Nanobody mutations against a DinB-like protein from Saprospira

An arginine sits on a helix of the target, a DinB-like domain-containing protein from Saprospira, its positive charge right beside greasy leucine and phenylalanine side chains. The starting nanobody is modelled against this mixed surface. Every structure, gain, loss and tie described here is a computational estimate, not a measurement.

Target sequence: MKNKTQKELLQELDRLLRRLSEIVERDFASLSPQQFNWKPSPKSWSIGECLDHLNIISAYYAGPLEQLLKKGRKAKKPKAEYYKAGILGRRFLQSVQLNEDNQLGLKMKSPKAYQPSQSQYVPASIIQPYLAYQEQFRDFLADAQALDINRYKLGIAILPLIKLRLGDMLRFLIYHNERHIVQAQRVQHQAAFPH

Starting nanobody: QVQLQESGGGLVQAGGSLRLSCAASGRTDSLIVDGWFRQAPGKEREFVTAISVDGSSTNYADSVKGRFTISRDNAKNTAYLQMNSLKPEDTAVYYCAGISLSPGDGGSITVYWGQGTQVTVSS

Predicted structure:
């Protein structure tokens, strides 16, 4: 039962990216600068900061993913029938899919290189690169269809020693994207949010 | 929260061997890397070695390559450092480090440290 096909995983991730783009266009594209940059507390992220963080992560991985997929397609190796999550991949996914069952898992900060910029102001124009990255990552998912996503590995940004299988990396990055879009939606739904 | 407990340090003659252990407890399902650092008197803490929790990736400082081997037992959530051909220059307090993923932060990490174990290599 537990065996998800590679095709099913990549299609699931593609649908998720499409839905995230729709949410950003629907809910965030028309916000005023005040709304876009409003913070629930001094230590919490605004909607703008959530998107800025996602763009920073996407910018880091886009080049390496493109290179890996290009190399994999040239190798002409057989694609996999099934996706096989590794232990590292499961732990990375768990870190972004946890139900918020407690606040005791106190926020540990992203390394400074991947946090939003130091500016208190994030321009709404950052939405354009976000949407462009979603289209680029959807292209990566399409390219990955022809590869064995369990074979190829990519180093993670903060610890290049750690390499994830391609399927695990794509699954992690895209659910990480969703996590921060949901975070941004929660900001918008707070009672104090300026309307 | 991850707690780390080192063991296995001690006094050994040059050319000898020691095996350090680092047992992890708590939220161990968030760990992605186990590592070892060391600090000699009057010096800054320096990297020795690290291993991914799936065992597929290892890294060693040049000063220990070929002499030290890191390994991991996932069932016990324990990392091991086998130290062979020890030199007086290896004398230091050895610290276990664990790198953990933070929930919901998209790849942010926390480094947890053990209390350290003394390794002394006499000439």
């Amino acid at each position: 039962m537990k065996n998800k096909t590679q095709k099913e995983l990549l299609q699931e991730l593609d649908r998720l990216l499409r839905r995230l783009s729709e949410i950003v266009e629907r809910d965030f594209a028309s916000l005023s600068p005040q709304q876009f940059n409003w913070k629930p507390s001094p230590k919490s992220w605004s909607i703008g900061e959530c998107l800025d963080h996602l763009n920073i992560i996407s910018a880091y991985y886009a080049g390496p993913l493109e290179q890996l997929l290009k190399k994999g397609r040239k190798a002409k190796k057989p694609k996999a029938e099934y996706y096989k999550a590794g232990i590292l991949g499961r732990r990375f996914l768990q870190s972004v899919q946890l139900n918020e069952d407690n606040q005791l898992g106190l926020k540990m900060k992203s390394p400074k290189a991947y946090q939003p910029s130091q500016s208190q102001y994030v321009p709404a124009s950052i939405i354009q690169p976000y949407l462009a990255y979603q289209e680029q990552f959807r292209d990566f998912l399409a390219d990955a269809q022809a590869l064995d996503i369990n074979r190829y590995k990519l180093g993670i940004a903060i610890l290049p020693l750690i390499k994830l299988r391609l399927g695990d990396m794509l699954r992690f990055l895209i659910y990480h994207n969703e996590r921060h879009i949901v975070q941004a939606q929660r900001v918008q739904h707070q009672a104090a949010f300026p309307h | 929260q991850v707690q780390l407990q080192e063991s296995g340090g001690g006094l050994v003659q040059a050319g000898g061997s020691l095996r350090l252990s680092c047992a992890a407890s708590g939220r161990t399902d968030s760990l992605i890397v186990d590592g070892w650092f060391r600090q000699a008197p009057g010096k800054e803490r320096e990297f020795v070695t690290a291993i991914s929790v799936d065992g597929s990736s290892t890294n060693y400082a040049d000063s220990v390559k070929g002499r030290f081997t890191i390994s991991r037992d996932n069932a016990k959530n324990t990392a091991y450092l086998q130290m062979n051909s020890l030199k007086p220059e290896d004398t230091a307090v050895y610290y276990c480090a664990g790198i953990s993923l933070s929930p919901g932060d998209g790849g942010s990490i926390t480094v947890y440290w053990g209390q350290g174990t003394q390794v002394t290599v006499s000439s």

Numbering runs sequentially along each chain, not by an antibody scheme. Each variant is built on and compared with the baseline, the best design so far. Mutations are always in the nanobody.

1. Problem: What does leucine in place of Asp54, in CDR2, do? Solution: It is predicted to diminish binding sharply, and the baseline stays. Asp54 rests against target Ile87 and Leu88, but the variant has no reliable pose. Those greasy neighbours might seem to suit leucine, so the contacts do not explain the loss.

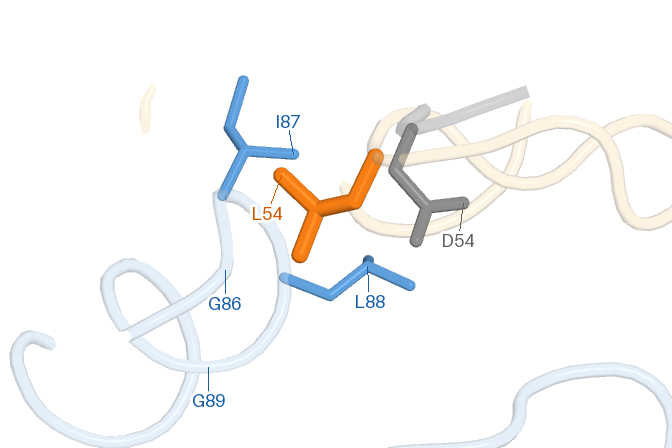
Leucine in place of Asp54, laid onto the earlier pose by target Ile87 and Leu88, with the old side chain gray, the new one orange and target residues blue. The close-ups each come from a single predicted structure, whose polar contacts are dashed; only those that persist from model to model count as bonds in the text.

2. Problem: How does tryptophan in place of Ala50, in CDR2, fare? Solution: The modelled interface deteriorates greatly, so the mutation is dropped. Ala50 has no consistent target contact, and the variant cannot be placed with confidence. The large ring may crowd the nanobody's own loops.

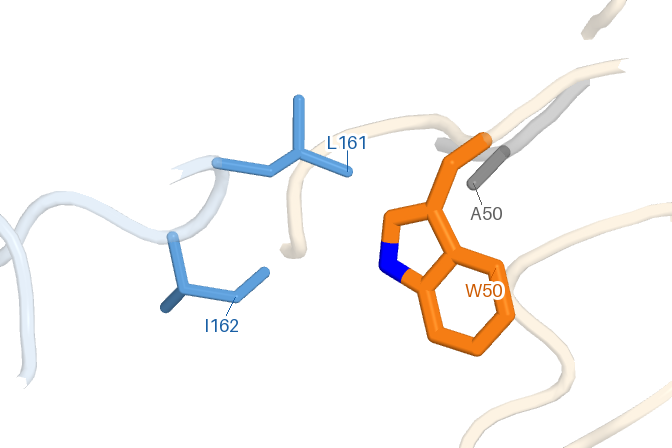
Tryptophan in place of Ala50, laid onto the earlier pose, with target Leu161 and Ile162.

3. Problem: What follows from aspartate in place of Leu101, in CDR3? Solution: Predicted binding falls steeply, and leucine stays. Leu101 lies against target Arg91, Phe92 and Ser95, whereas the variant's pose is uncertain. Burying a charge beside Phe92 probably costs more than the nearby arginine can repay.

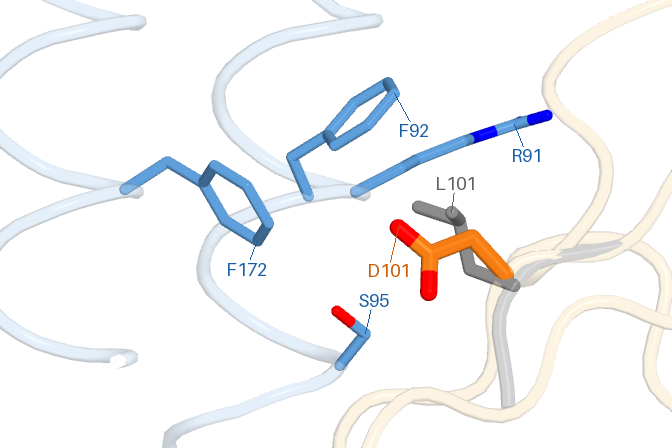
Aspartate in place of Leu101, laid onto the earlier pose, with target Arg91, Phe92 and Ser95.

4. Problem: What about serine in place of Gly106, in CDR3? Solution: The modelled interface deteriorates, leaving the baseline unchanged. The glycine backbone hydrogen-bonds to target His176, but serine yields no dependable pose. The loop may need glycine's flexibility or small size here.

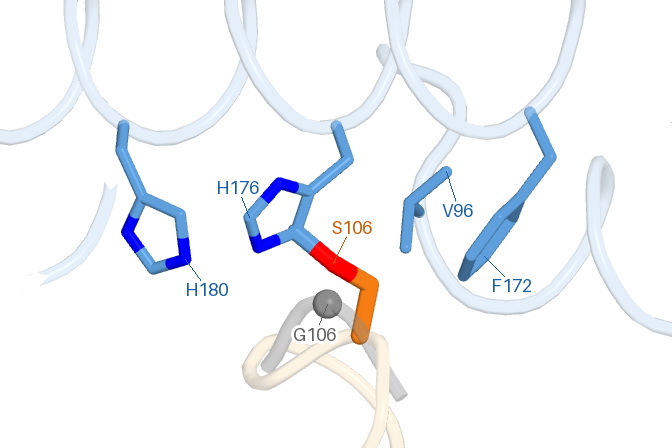
Serine in place of Gly106, with target Val96, Phe172, His176 and His180.

5. Problem: What happens with tyrosine in place of Asp29 (CDR1), threonine in place of Ser57 (CDR2) and aspartate in place of Ser108 (CDR3)? Solution: The set is predicted to diminish binding greatly and is discarded. The original residues only graze the target, near Arg91, Leu161 and Lys109 respectively. The variant's placement is unreliable, and no single mutation can be blamed.

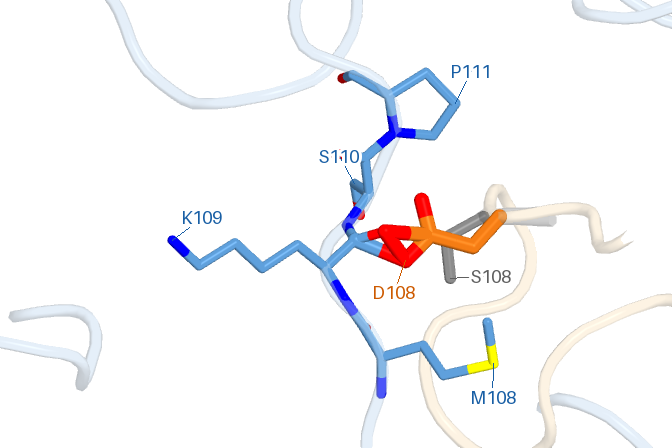
Aspartate in place of Ser108, with target Met108, Lys109, Ser110 and Pro111.

6. Problem: How do alanine in place of Asp54 and valine in place of Thr58 (both CDR2) combine with alanine in place of Ser102 (CDR3)? Solution: The modelled interface deteriorates severely, and none is kept. Asp54 meets target Ile87 and Leu88, Ser102 brushes Ser95 and Met108, and Thr58 has no stable contact. No trustworthy pose emerges, and the effects of these losses of polarity cannot be separated.

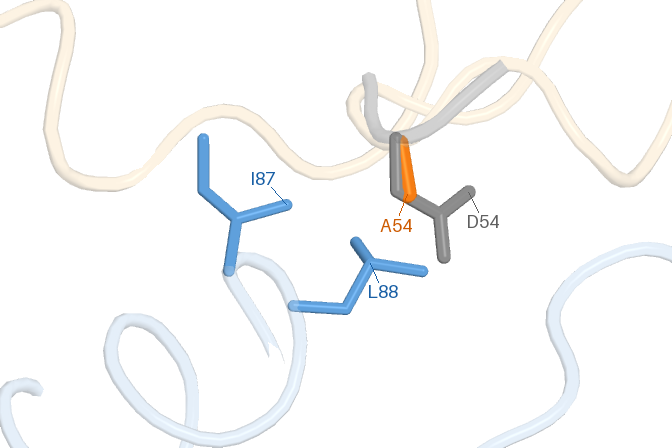
Alanine in place of Asp54, laid onto the earlier pose, with target Ile87 and Leu88.

7. Problem: What does proline in place of Leu101, in CDR3, do? Solution: It is predicted to boost binding, and the variant becomes the baseline. Proline keeps leucine's contacts with target Phe92 and Ser95 but gives up Arg91. Further along the loop, Pro103 now meets target Gln103, while the backbones of Gly104 and Gly107 gain hydrogen bonds to target Leu98 and Ser110, respectively. Proline, uncharged and rigid, may hold CDR3 in a shape that fits.

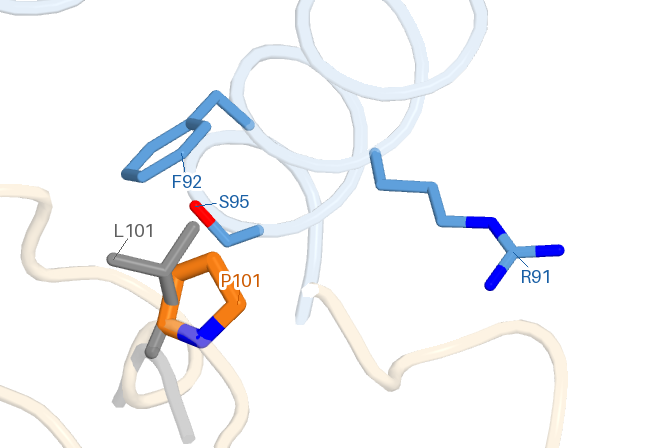
Proline in place of Leu101, with target Arg91, Phe92 and Ser95.

8. Problem: How does valine in place of Ile32, in CDR1, compare? Solution: Predicted binding is essentially unchanged, so isoleucine stays. Valine keeps the packing against target Leu88 and Phe92 and adds Arg91, but nanobody Thr28 loses its backbone hydrogen bond to that arginine. The changes may offset each other.

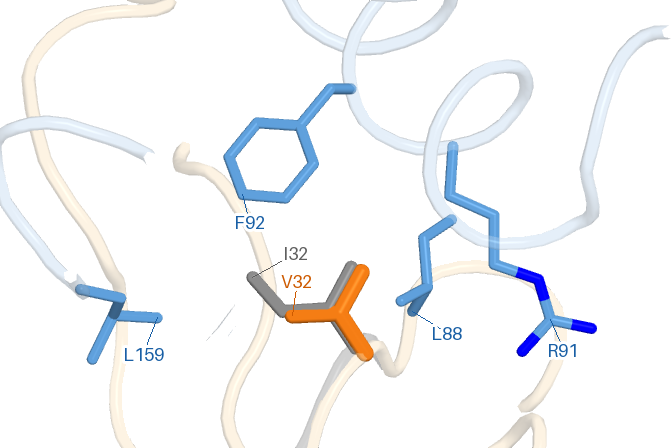
Valine in place of Ile32, with target Leu88, Arg91 and Phe92.

9. Problem: What comes of alanine in place of Asp105, in CDR3? Solution: The modelled interface deteriorates sharply, and the baseline holds. Asp105 only skims target His53 and Ser95, yet the variant finds no convincing pose. Such light contacts do not explain the result, though the position may prefer a polar side chain.

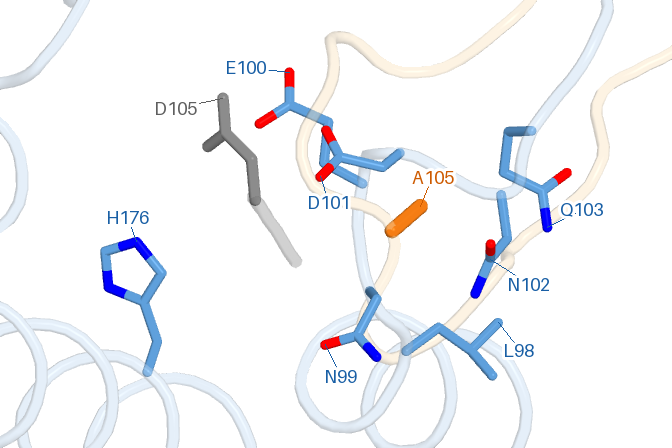
Alanine in place of Asp105, laid onto the earlier pose, with target Leu98 through Gln103 and His176.

10. Problem: And valine in place of Ile99, in CDR3? Solution: A large drop in binding is predicted, so it is not adopted. Ile99 makes only glancing contact with target Leu159, and the valine variant's pose is in doubt. The extra carbon may support the loop itself, but the contacts cannot show this.

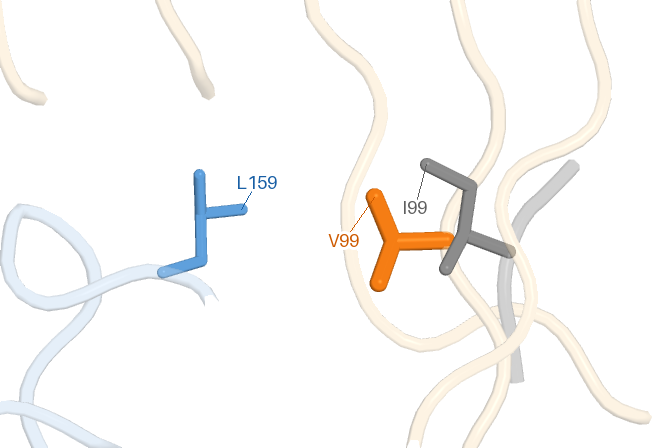
Valine in place of Ile99, with target Leu159.

11. Problem: What results from leucine in place of Asp29 (CDR1), with arginine in place of Ser102 and leucine in place of Ile109 (both CDR3)? Solution: The modelled interface deteriorates greatly, and the set is dropped. In the baseline, the Asp29 backbone hydrogen-bonds to target Arg91, and Ser102 grazes Ser95 and Lys107. Ile109 pairs backbones with target Met108 and nestles against it, Ile158 and Leu159. With no reliable new pose, the responsible mutation is unknown.

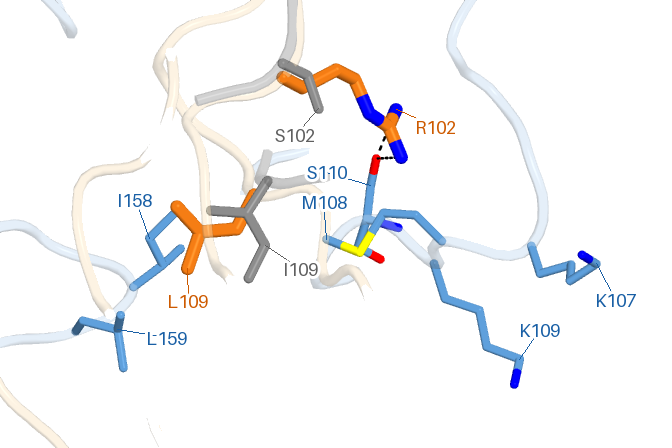
Leucine in place of Ile109 and arginine in place of Ser102, with target Lys107, Met108, Ile158 and Leu159.

12. Problem: What does glutamine in place of Asp29, in CDR1, do? Solution: It is predicted to diminish binding, and aspartate stays. Glutamine keeps the backbone hydrogen bond to target Arg91, but the pose shifts. Thr28, Gly104 and Gly107 lose their hydrogen bonds to target Arg91, Leu98 and Ser110, respectively. A short, acidic side chain may help seat CDR1 beside the arginine.

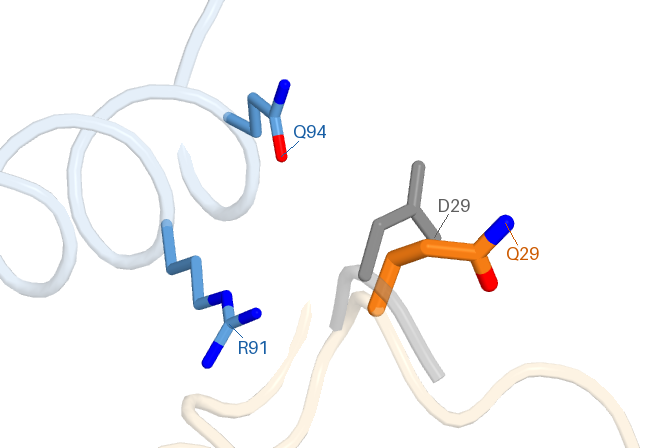
Glutamine in place of Asp29, with target Arg91 and Gln94.

13. Problem: How does tyrosine in place of Asp54, in CDR2, fare? Solution: Predicted binding falls steeply, and the baseline stands. Asp54 rests on target Leu88, while tyrosine gives no credible pose. As leucine also fares poorly here, aspartate's charge or its influence on loop shape may matter more than added greasy surface.

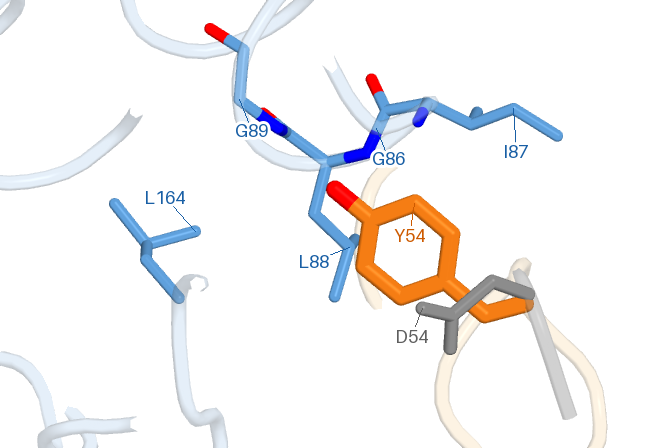
Tyrosine in place of Asp54, laid onto the earlier pose, with target Ile87, Leu88 and Leu164.

14. Problem: What about aspartate in place of Thr28 and tyrosine in place of Asp29 (both CDR1), plus glutamine in place of Asp54 (CDR2)? Solution: The modelled interface deteriorates severely, so none is carried forward. The backbones of Thr28 and Asp29 hydrogen-bond to target Arg91, and Asp54 touches Leu88. The variant cannot be positioned reliably. Its decline fits the earlier losses at positions 29 and 54 without isolating a cause.

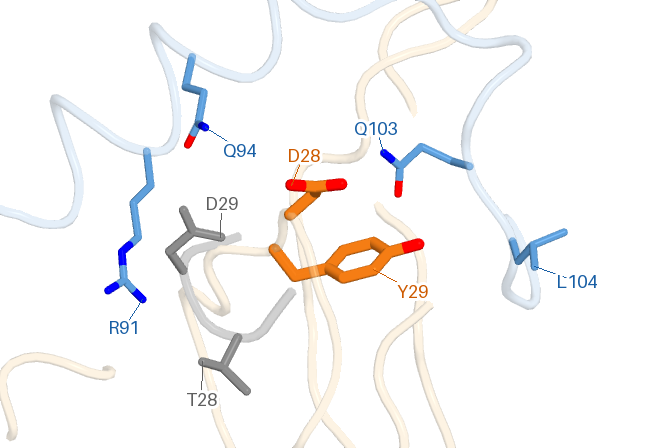
Tyrosine in place of Asp29 and aspartate in place of Thr28, laid onto the earlier pose, with target Arg91 and Gln94.

15. Problem: What happens in CDR3 with phenylalanine in place of Pro103, glutamine in place of Asp105 and tryptophan in place of Gly107? Solution: Together they are predicted to boost binding, giving a new baseline. Position 103 trades target Leu98 and Gln103 for Phe92, Ser95, Val96 and Phe172. Gln105, where aspartate made little contact, hydrogen-bonds to the target backbone at Lys43 and Trp45. Trp107 keeps glycine's backbone bond to target Ser110, hydrogen-bonds to His176, and settles among Ile57, Tyr61, Tyr114, Ile156, Ile158, Phe172 and Leu173. Burying aromatic rings in this greasy region plausibly outweighs Gly104's lost backbone bonds to target Ser95 and Leu98, though no mutation can be credited alone.

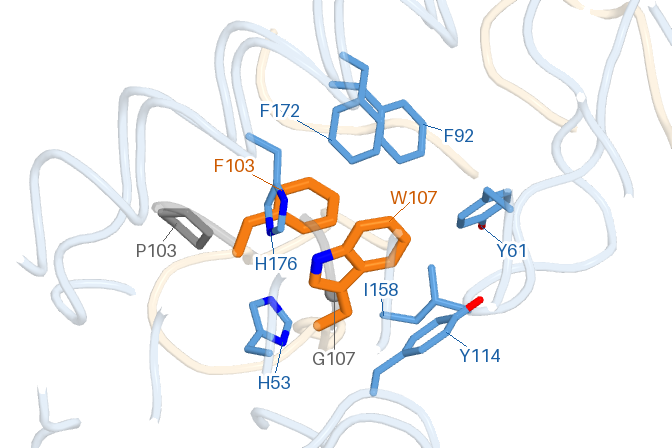
Tryptophan in place of Gly107 and phenylalanine in place of Pro103, with target Tyr61, Phe92, Ile158, Phe172 and His176.

16. Problem: What follows from histidine in place of Asp29 (CDR1), phenylalanine in place of Val53 (CDR2) and arginine in place of Tyr112 (CDR3)? Solution: The modelled interface deteriorates greatly, and the baseline is retained. Asp29 hydrogen-bonds to target Arg91 and Gln94, and Tyr112 to target Gln103, but neither replacement holds a contact. The pose shifts, taking position 53 from target Arg91 to another patch around Ala29 and Ile127. Gln105 and Trp107 lose bonds to target Trp45 and Ser110. Which mutation drives the move is unresolved.

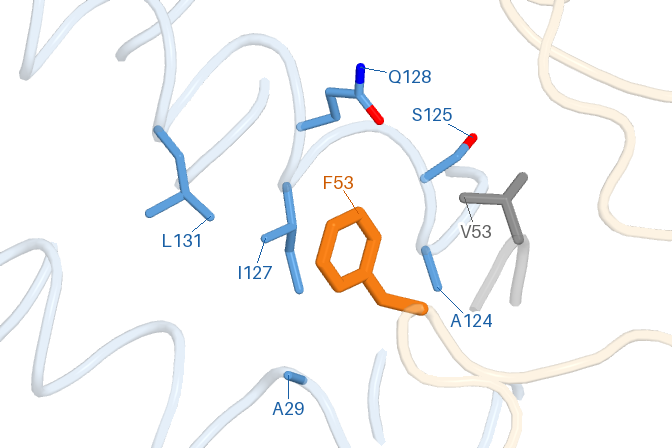
Phenylalanine in place of Val53, with the old binder laid onto the new pose, by target Ala29, Ala124, Ile127 and Gln128.

17. Problem: What does valine in place of Ile32, in CDR1, do on the present baseline? Solution: The modelled interface improves, and the mutation is kept. Valine still meets target Leu88 and Phe92 but no longer Leu159, and nanobody Tyr112 loses contact with target Gln103. These losses do not explain the gain. Since the same mutation was neutral earlier, the smaller side chain may better suit the remodelled CDR3.

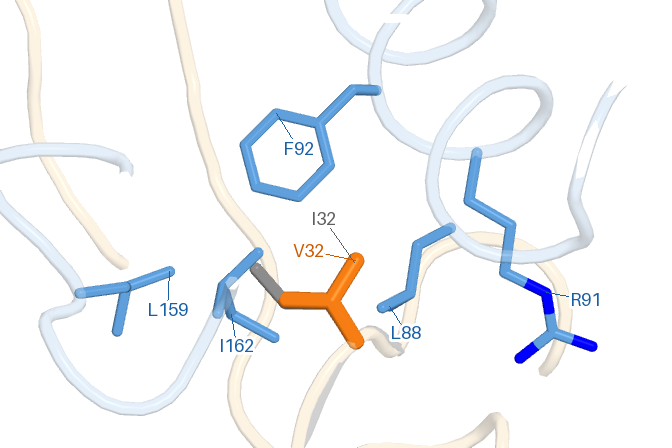
Valine in place of Ile32, with target Leu88, Phe92 and Leu159.

The best design carries Val32, Pro101, Phe103, Gln105 and Trp107. Its interface is modelled with confidence, and it is predicted to bind far better than the starting nanobody.

Final nanobody: QVQLQESGGGLVQAGGSLRLSCAASGRTDSLVVDGWFRQAPGKEREFVTAISVDGSSTNYADSVKGRFTISRDNAKNTAYLQMNSLKPEDTAVYYCAGISPSFGQGWSITVYWGQGTQVTVSS

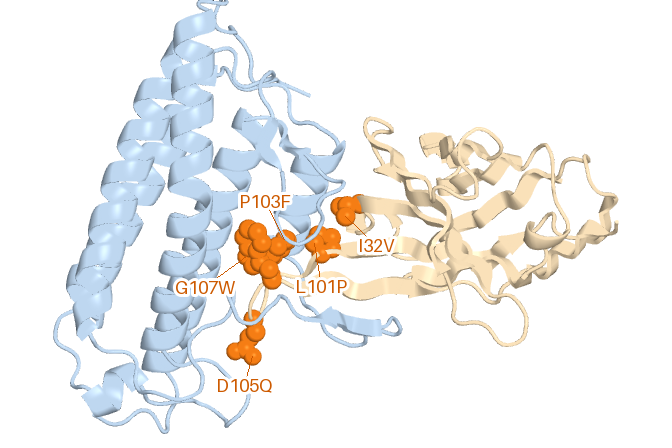
The final complex, with the target pale blue, the nanobody pale orange and side chains that differ from the start as orange spheres.

What does this target want from a binder? The predictions favor a CDR3 with aromatic rings at 103 and 107, covering the greasy surface around target Phe92, Tyr61 and Phe172, together with a polar Gln105 reaching the backbone by target Trp45. They also favor compact, nonpolar Pro101 and Val32 against target Phe92. Nanobody Ile109 and Val111 pair backbones with the target strand at Met108 and Leu106, while the backbones of Thr28, Asp29 and Leu31 hold target Arg91.

The predictions favor keeping the nanobody's Asp29, Asp54, Ile99 and Gly106, and avoiding bulk at 50, negative charge at 101 and alanine at 105. Most of those warnings come from variants with uncertain poses, so the reasons remain tentative.